Designing a minibinder against a DUF4142 domain protein

The problem at this site is mixed chemistry. The target, a DUF4142 domain-containing protein from Pseudomonadota, presents a largely helical surface where alanine, glycine and leucine sit among polar and charged residues. A 65-residue, two-helix binder has to cover the nonpolar patches while accommodating their polar neighbours. All structures and outcomes here are computed predictions, not experimental measurements.

Target sequence: MTIKLTTAAAAIALLFSTGGALGNDKPTDPQIAHIAYTAGVLDVEAAKQAIATSKNKTVVEFAESMLRDHESVNKQALDLVKKLNVTPEDNDTSKSLSQAAEAKRQELAKLKGGEFDKAYIEHEVAYHKQVNGALETLLIPSAQNAELKSLLETGLKLFQGHQQHAEHVAAALK

Starting binder: SKERLKKLLKFLREQAELLMELMDELEKEIDSDDPSVAVKRSDVAQQIATTIIMIITTAASIRTL

Here is the predicted structure of the unmutated complex.
Amino acid sequence: MTIKLTTAAAAIALLFSTGGALGNDKPTDPQIAHIAYTAGVLDVEAAKQAIATSKNKTVVEFAESMLRDHESVNKQALDLVKKLNVTPEDNDTSKSLSQAAEAKRQELAKLKGGEFDKAYIEHEVAYHKQVNGALETLLIPSAQNAELKSLLETGLKLFQGHQQHAEHVAAALK
Amino acid sequence: SKERLKKLLKFLREQAELLMELMDELEKEIDSDDPSVAVKRSDVAQQIATTIIMIITTAASIRTL
């Protein structure tokens, strides 16, 4: 317990000393838009993988709701940035999310049946928990444009429902 | 702003706990000779990288309160 906390602190200190501060500045509205859109696209891709792989009706129905809901929110985000004449801007957070999602897709691609179902749903729980926390504590408070902030707030409520849904499916698979 | 600091600290603590869990995952596989461990290790390492970015960004938000 204490040793594990010391180990985590050492890992964080090493990254600060070797590469500088990644994500150290508050994100701008173009960056926030890019992060939110990227997170939604990556979950659509994960849902498509689950729909193609899983034979479990509960998992497939969950993945189908992820696909529909994130595609809808992604469309609203694109319409809003067009309305605002904002060009989404790539950034270290978006790149990191994309890299983590690619690695997760490759890991899941090696799994089948119940092992795939469990790993996919556990990923969806962790992914939504992390992204929802970032939305609530980092992105929404940093958003300057009121319409962007409002879209993010509405999205967060929907994605918190997704997190709860994923948690219920995870419990059902145990 | 007191409420905002509480939310930031809660998220920061959650990310630190996640980081520890991810390190535990890597530790389980240190002695493994199974070639499939490389794919899982890559997956866990990328999750660590994302979690560290969340930690750095959260700390920056606290610094600027």
């Amino acid at each position: 317990m204490t040793i594990k906390l010391t180990t985590a602190a050492a890992a964080i200190a090493l990254l600060f000393s070797t590469g500088g501060a990644l994500g150290n500045d508050k994100p701008t509205d173009p960056q926030i838009a890019h992060i939110a859109y990227t997170a939604g696209v990556l979950d659509v891709e994960a849902a498509k993988q689950a729909i193609a792989t899983s034979k479990n009706k509960t998992v497939v129905e969950f993945a189908e709701s992820m696909l529909r809901d994130h595609e809808s929110v992604n469309k609203q985000a694109l319409d809003l940035v067009k309305k605002l004449n904002v060009t989404p801007e790539d950034n270290d957070t978006s790149k990191s999310l994309s890299q983590a999602a690619e690695a997760k897709r490759q890991e899941l691609a090696k799994l089948k049946g119940g092992e795939f179902d469990k790993a996919y749903i556990e990923h969806e729980v962790a992914y939504h928990k992390q992204v929802n926390g970032a939305l609530e504590t980092l992105l929404i408070p940093s958003a300057q444009n009121a319409e962007l902030k409002s879209l993010l707030e509405t999205g967060l409520k929907l994605f918190q429902g997704h997190q709860q849904h994923a948690e219920h499916v995870a419990a059902a698979l145990k | 702003s007191k409420e905002r600091l509480k939310k930031l600290l809660k998220f920061l603590r959650e990310q630190a706990e996640l980081l520890m869990e991810l390190m535990d995952e890597l530790e389980k596989e240190i002695d493994s000779d199974d070639p499939s461990v490389a794919v899982k290790r890559s997956d866990v390492a990328q999750q660590i990288a994302t979690t560290i970015i969340m930690i750095i960004t959260t700390a920056a938000s606290i610094r600027t309160l």

Edits always refer to the binder. Each mutant is built on the best design so far, initially the starting sequence, and compared with it.

1. F11→I and A49→V. F11, in helix 1, rests against target G133 and A134, while A49, in helix 2, grazes target S96. With these edits, affinity will probably fall sharply. No reliable binding pose emerges. Isoleucine may cover that flat patch less well than a ring, though either edit could be responsible.

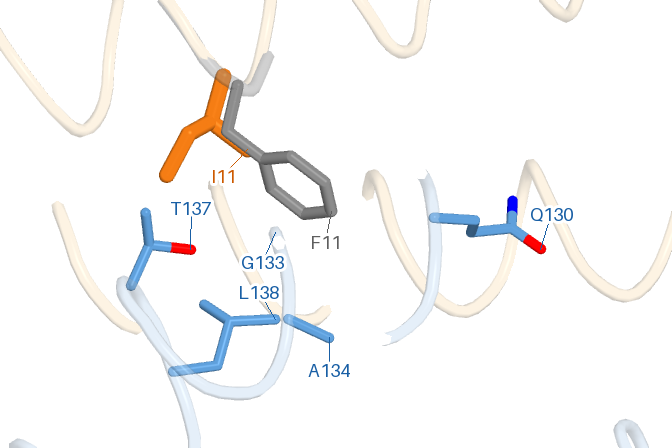
F11→I laid onto the earlier pose near target G133 and A134, with the old side chain gray, the new one orange and target residues blue. Each close-up shows one of several predicted models, with close polar atoms joined by dashes; the text goes by what most predictions agree on, which may be fewer bonds.

2. F11→V and I56→N. F11 covers target G133 and A134, and I56, in helix 2, leans on target L22. The prediction places this mutant far below the best design so far. Its placement is uncertain, but both edits remove hydrophobic surface, which could explain the loss.

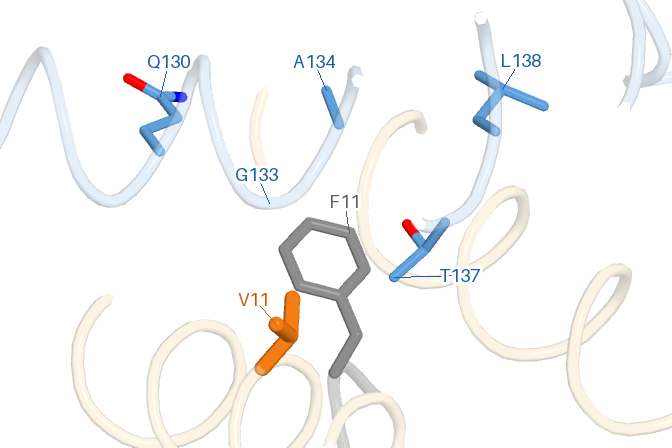
F11→V beside target G133, A134 and T137.

3. D43→L and T51→I, both in helix 2. D43 lies against target A103, K104 and E107 and forms a salt bridge with that lysine. T51 hydrogen-bonds to target Q130. This is probably a much worse binder. There is no dependable pose to inspect, although neither replacement can make the original polar bond.

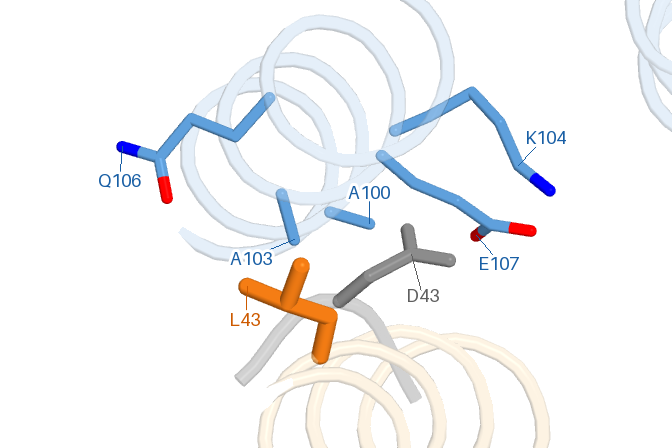
D43→L beside target A103, K104 and E107.

4. F11→I and Q46→E. F11 sits on target G133 and A134, and Q46, in helix 2, lies along target Q99, A100 and A103. Against the best design so far, the computed result is far worse. The binder finds no convincing position. F11→I recurs here, which casts suspicion on it, but a new charge beside two alanines could also hurt.

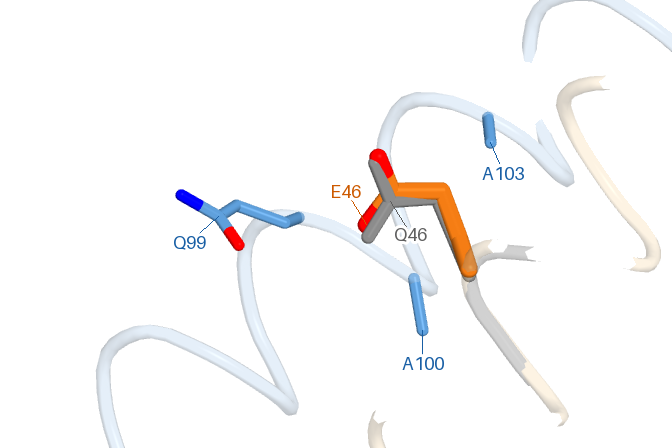
Q46→E laid onto the earlier pose near target Q99, A100 and A103.

5. T51→I alone. The threonine hydrogen-bonds to target Q130. I'd call this a predicted loser for binding. I51 only brushes that glutamine, and although binder F11 now packs against it, that apparently cannot replace the hydroxyl's bond. The drop is smaller than in mutant 3, suggesting D43→L added to the damage there.

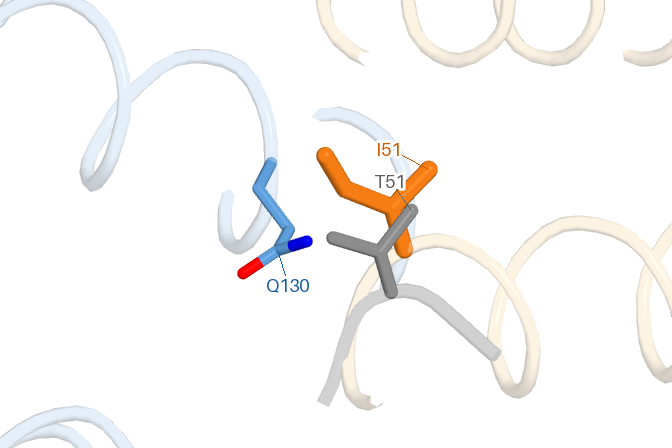
T51→I beside target Q130.

6. E14→A and I52→V. E14, in helix 1, grazes target K129, and I52, in helix 2, has no persistent target contact. Carrying both edits, the binder is expected to hold about as well as before. Neither new residue touches the target consistently, so little seems to be at stake. The edits are not kept.

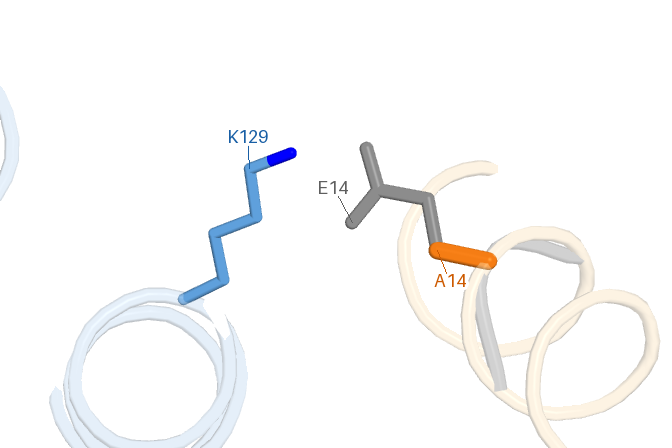
E14→A beside target K129.

7. F11→L and L18→I, both in helix 1. F11 covers target G133 and A134, while L18 just reaches target Q130. With this pair, affinity will probably drop steeply. The pose is unresolved. Leucine lacks the β-branching of isoleucine and valine, so the shared problem may be losing the ring, though L18→I complicates that reading.

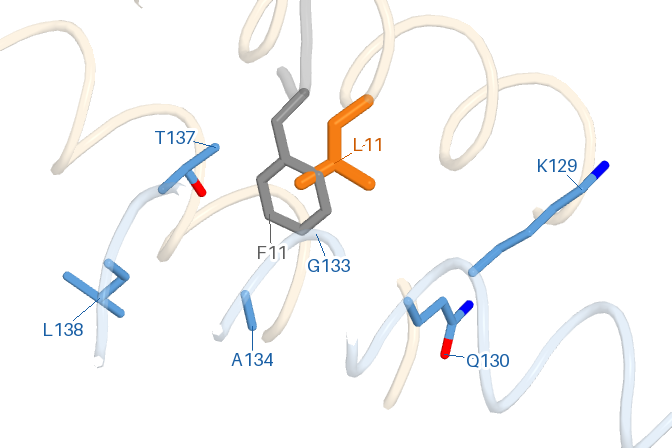
F11→L beside target Q130, G133 and A134.

8. Q46→Y and R63→Y. Q46 contacts target Q99, A100 and A103, and R63, near the end of helix 2, skims target N24. The prediction puts this mutant well below the best design so far, by a large margin. Without a trustworthy pose, crowding by either tyrosine is only a guess.

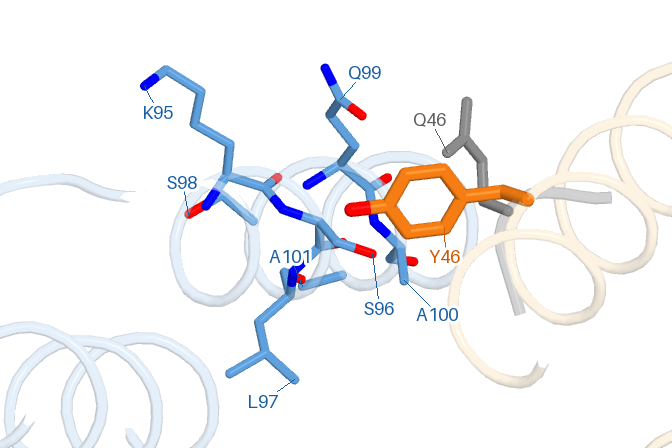
Q46→Y laid onto the earlier pose near target S96, Q99 and A100.

9. M54→F. This helix 2 methionine packs against target Q130 and A134. The mutant is probably a better binder. F54 retains both contacts and also reaches target T93, so a broad, rigid ring likely fills the space between these target helices more completely. This becomes the best design so far.

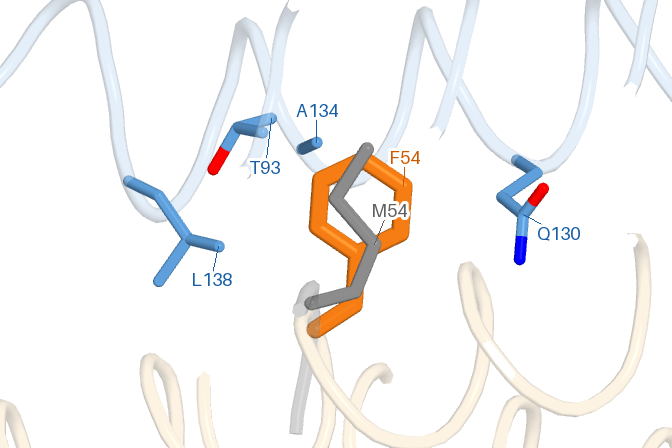
M54→F among target T93, Q130, A134 and L138.

10. T58→Y. T58, in helix 2, makes only glancing contact with target L138. Compared with the best design so far, the modelled result is far worse. No credible pose remains. A lightly touching residue need not have room to grow, and tyrosine may simply be too large here.

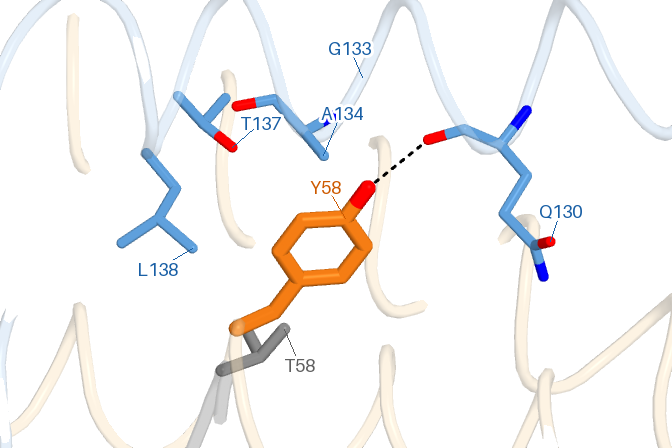
T58→Y near target A134, T137 and L138.

11. A49→K and I56→Q. A49 grazes target S96, and I56 now rests on target L15. I'd call the pair a predicted winner for binding. K49 still only skims target S96, and Q56 brushes target G19, so the contacts do not explain the gain or show which edit supplies it. Both are carried forward.

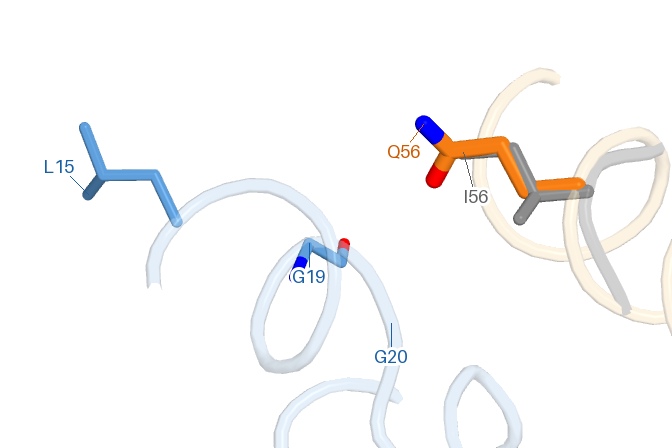
I56→Q near target L15, G19 and G20.

12. E14→A alone. The glutamate is in marginal contact with target K129. Carrying this edit, the binder forms an interaction predicted to roughly match that of the best design so far. A14 makes no lasting contact. As in mutant 6, the nearby opposite charges seem to contribute little, and E14 stays.

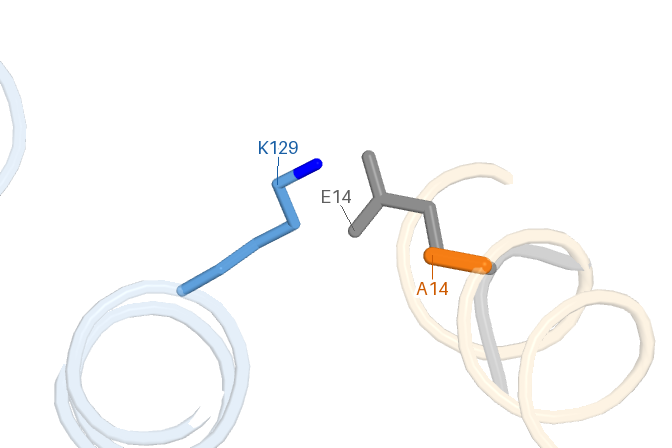
E14→A next to target K129.

13. L8→F. This helix 1 leucine packs against target T137. With the edit, affinity will probably decrease. F8 touches the same threonine and gains no other partner. The contacts offer no clear cause, though the ring may fit less comfortably than leucine.

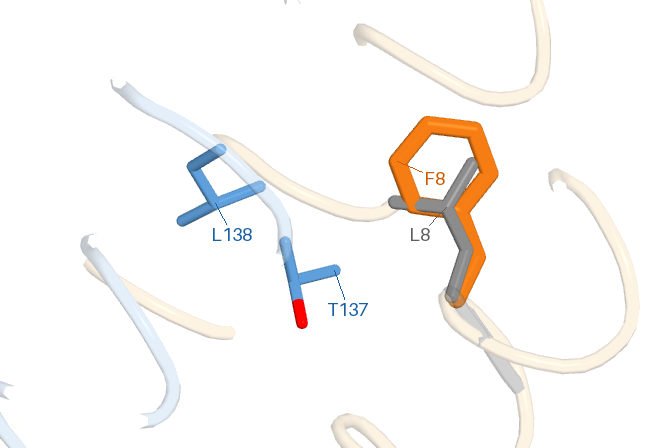
L8→F near target T137 and L138, with the old binder laid onto the new pose.

14. Q46→H and T57→L, both in helix 2. Q46 lies along target Q99, A100 and A103, and T57 meets target L138. The prediction places this mutant above the best design so far. H46 keeps target Q99 and A100, L57 keeps target L138, and binder I53 picks up target D92. Pairing leucine with leucine plausibly improves hydrophobic packing, but the edits cannot be separated. Both are kept.

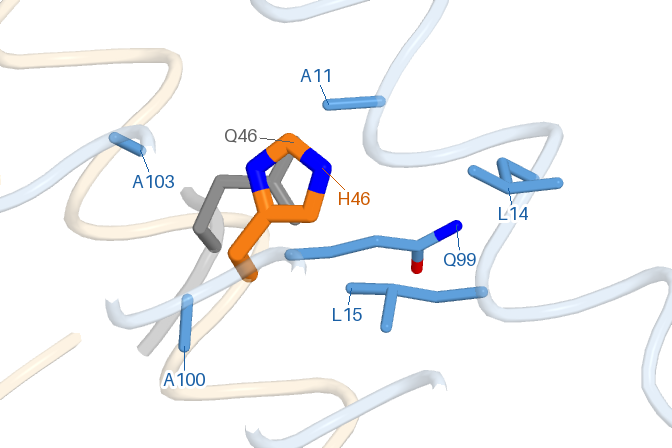
Q46→H beside target Q99, A100 and A103.

15. K7→F and F54→Y. K7, in helix 1, forms a salt bridge with target E136, while F54 contacts target T93, Q130 and A134. This is probably a far weaker binder. F7 loses the bridge and only brushes target T137, whereas Y54 retains all three partners. The missing charge pair is the visible suspect, although burying tyrosine's hydroxyl could also be costly.

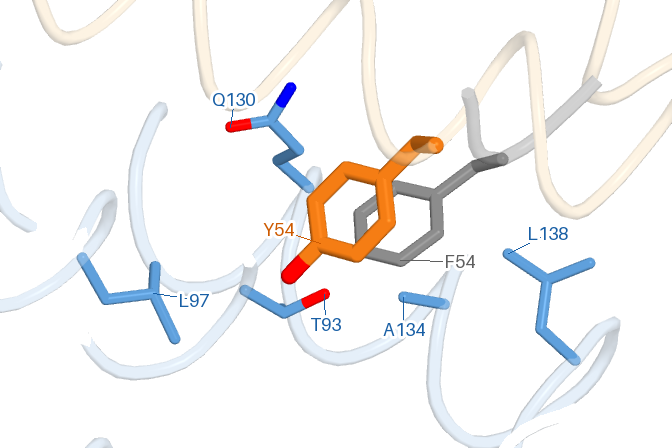
F54→Y among target T93, Q130 and A134.

16. F11→H and E14→R. F11 now spans target G133, A134, T137 and L138, and E14 rests against target K129. Relative to the best design so far, the computed outcome is much worse. H11 keeps only target G133 and A134, and R14 brings positive charge close to target K129. Reduced packing and repulsion may both matter. Binder I53 also loses target D92, and new hydrogen bonds from binder D43 and Q47 to the target backbone apparently fail to compensate.

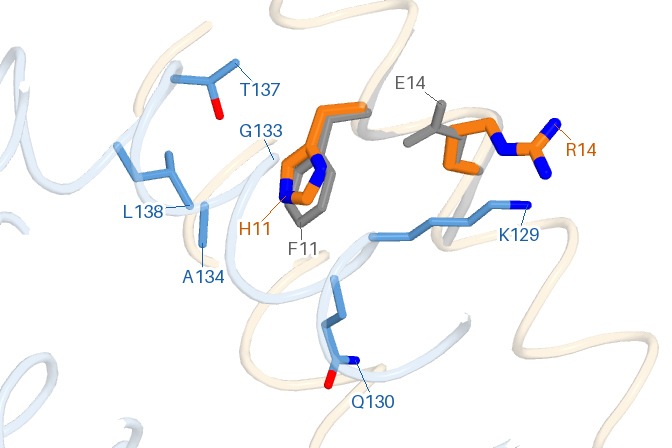
F11→H and E14→R near target K129, G133 and A134, with the old binder laid onto the new pose.

17. V37→A and D43→A, both in helix 2. V37 has no regular target contact, while D43 touches target A103 and forms a salt bridge with target K104. I'd call this pair a predicted winner. A37 stays clear of the target, A43 packs against target A103 and E107, and binder H46 gains target A103. The bridge appears dispensable here. A small, neutral side chain may sit more easily beside the target's glutamate, although V37→A could contribute indirectly. Both edits are kept.

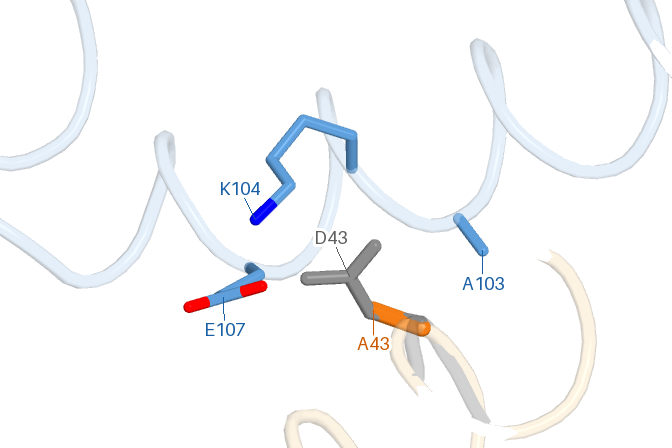
D43→A near target A103, K104 and E107, with the old binder laid onto the new pose.

18. K40→R and F54→S. K40, in helix 2, lies against target E107, and F54 contacts target T93, Q130 and A134. Carrying these edits, the binder is predicted to interact far more weakly. R40 preserves its contact, but S54 only grazes target Q130 and L138. Binder Q15 loses its hydrogen bond to target Q130, and binder T50 loses a backbone hydrogen bond to target S96 and its packing on target L97. Removing the ring probably leaves a gap that unsettles the neighbours, though the edit is not isolated.

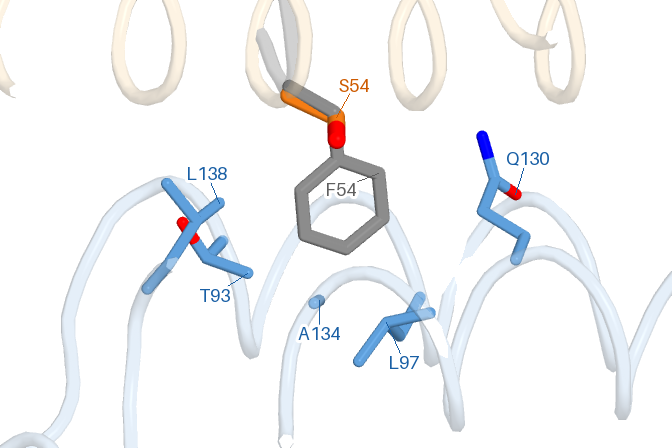
F54→S among target T93, Q130, A134 and L138.

The overall best is mutant 17, carrying V37→A, D43→A, Q46→H, A49→K, M54→F, I56→Q and T57→L. It is predicted to bind far better than the start, with a confidently modelled interface.

Final binder: SKERLKKLLKFLREQAELLMELMDELEKEIDSDDPSAAVKRSAVAHQIKTTIIFIQLTAASIRTL

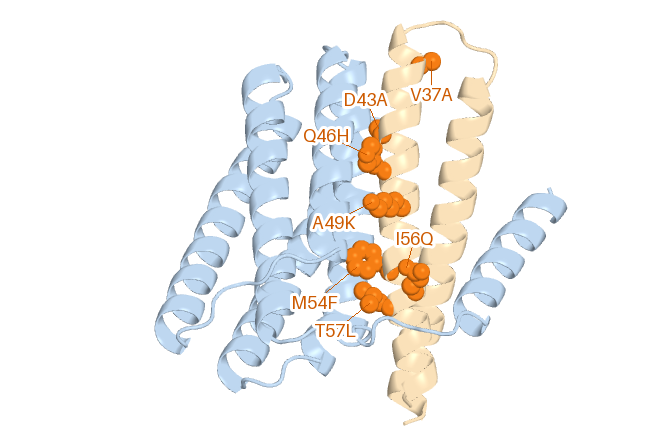
The final complex, with the target pale blue, the binder pale orange and side chains that differ from the start as orange spheres.

So what does this target want? The predictions favor nonpolar coverage of target G133, A134 and L138, with phenylalanine at binder positions 11 and 54 and leucine at 57. F54 has direct support from a single edit. Every replacement of F11 fares badly, though always alongside another change.

Around that core, the predictions favor keeping the binder's polar partners: T51 and Q15 for target Q130, T50 for target S96, and K7 for target E136. Of these, only T51 is tested alone. Along target Q99 to E107, the preferred binder combination is a small A43, H46 and K49, with the lysine hydrogen-bonding to target Q99 in the final model. That model also sets binder Q56 against target L15 and pairs binder D24 and R63 with target K4 and D25, respectively.

The predictions argue against phenylalanine at binder position 8, tyrosine at 58 and isoleucine at 51. Less certainly, they discourage leucine at 43 and serine or tyrosine at 54. Position 14 tolerates alanine, but a positive charge there, facing target K129, is probably best avoided.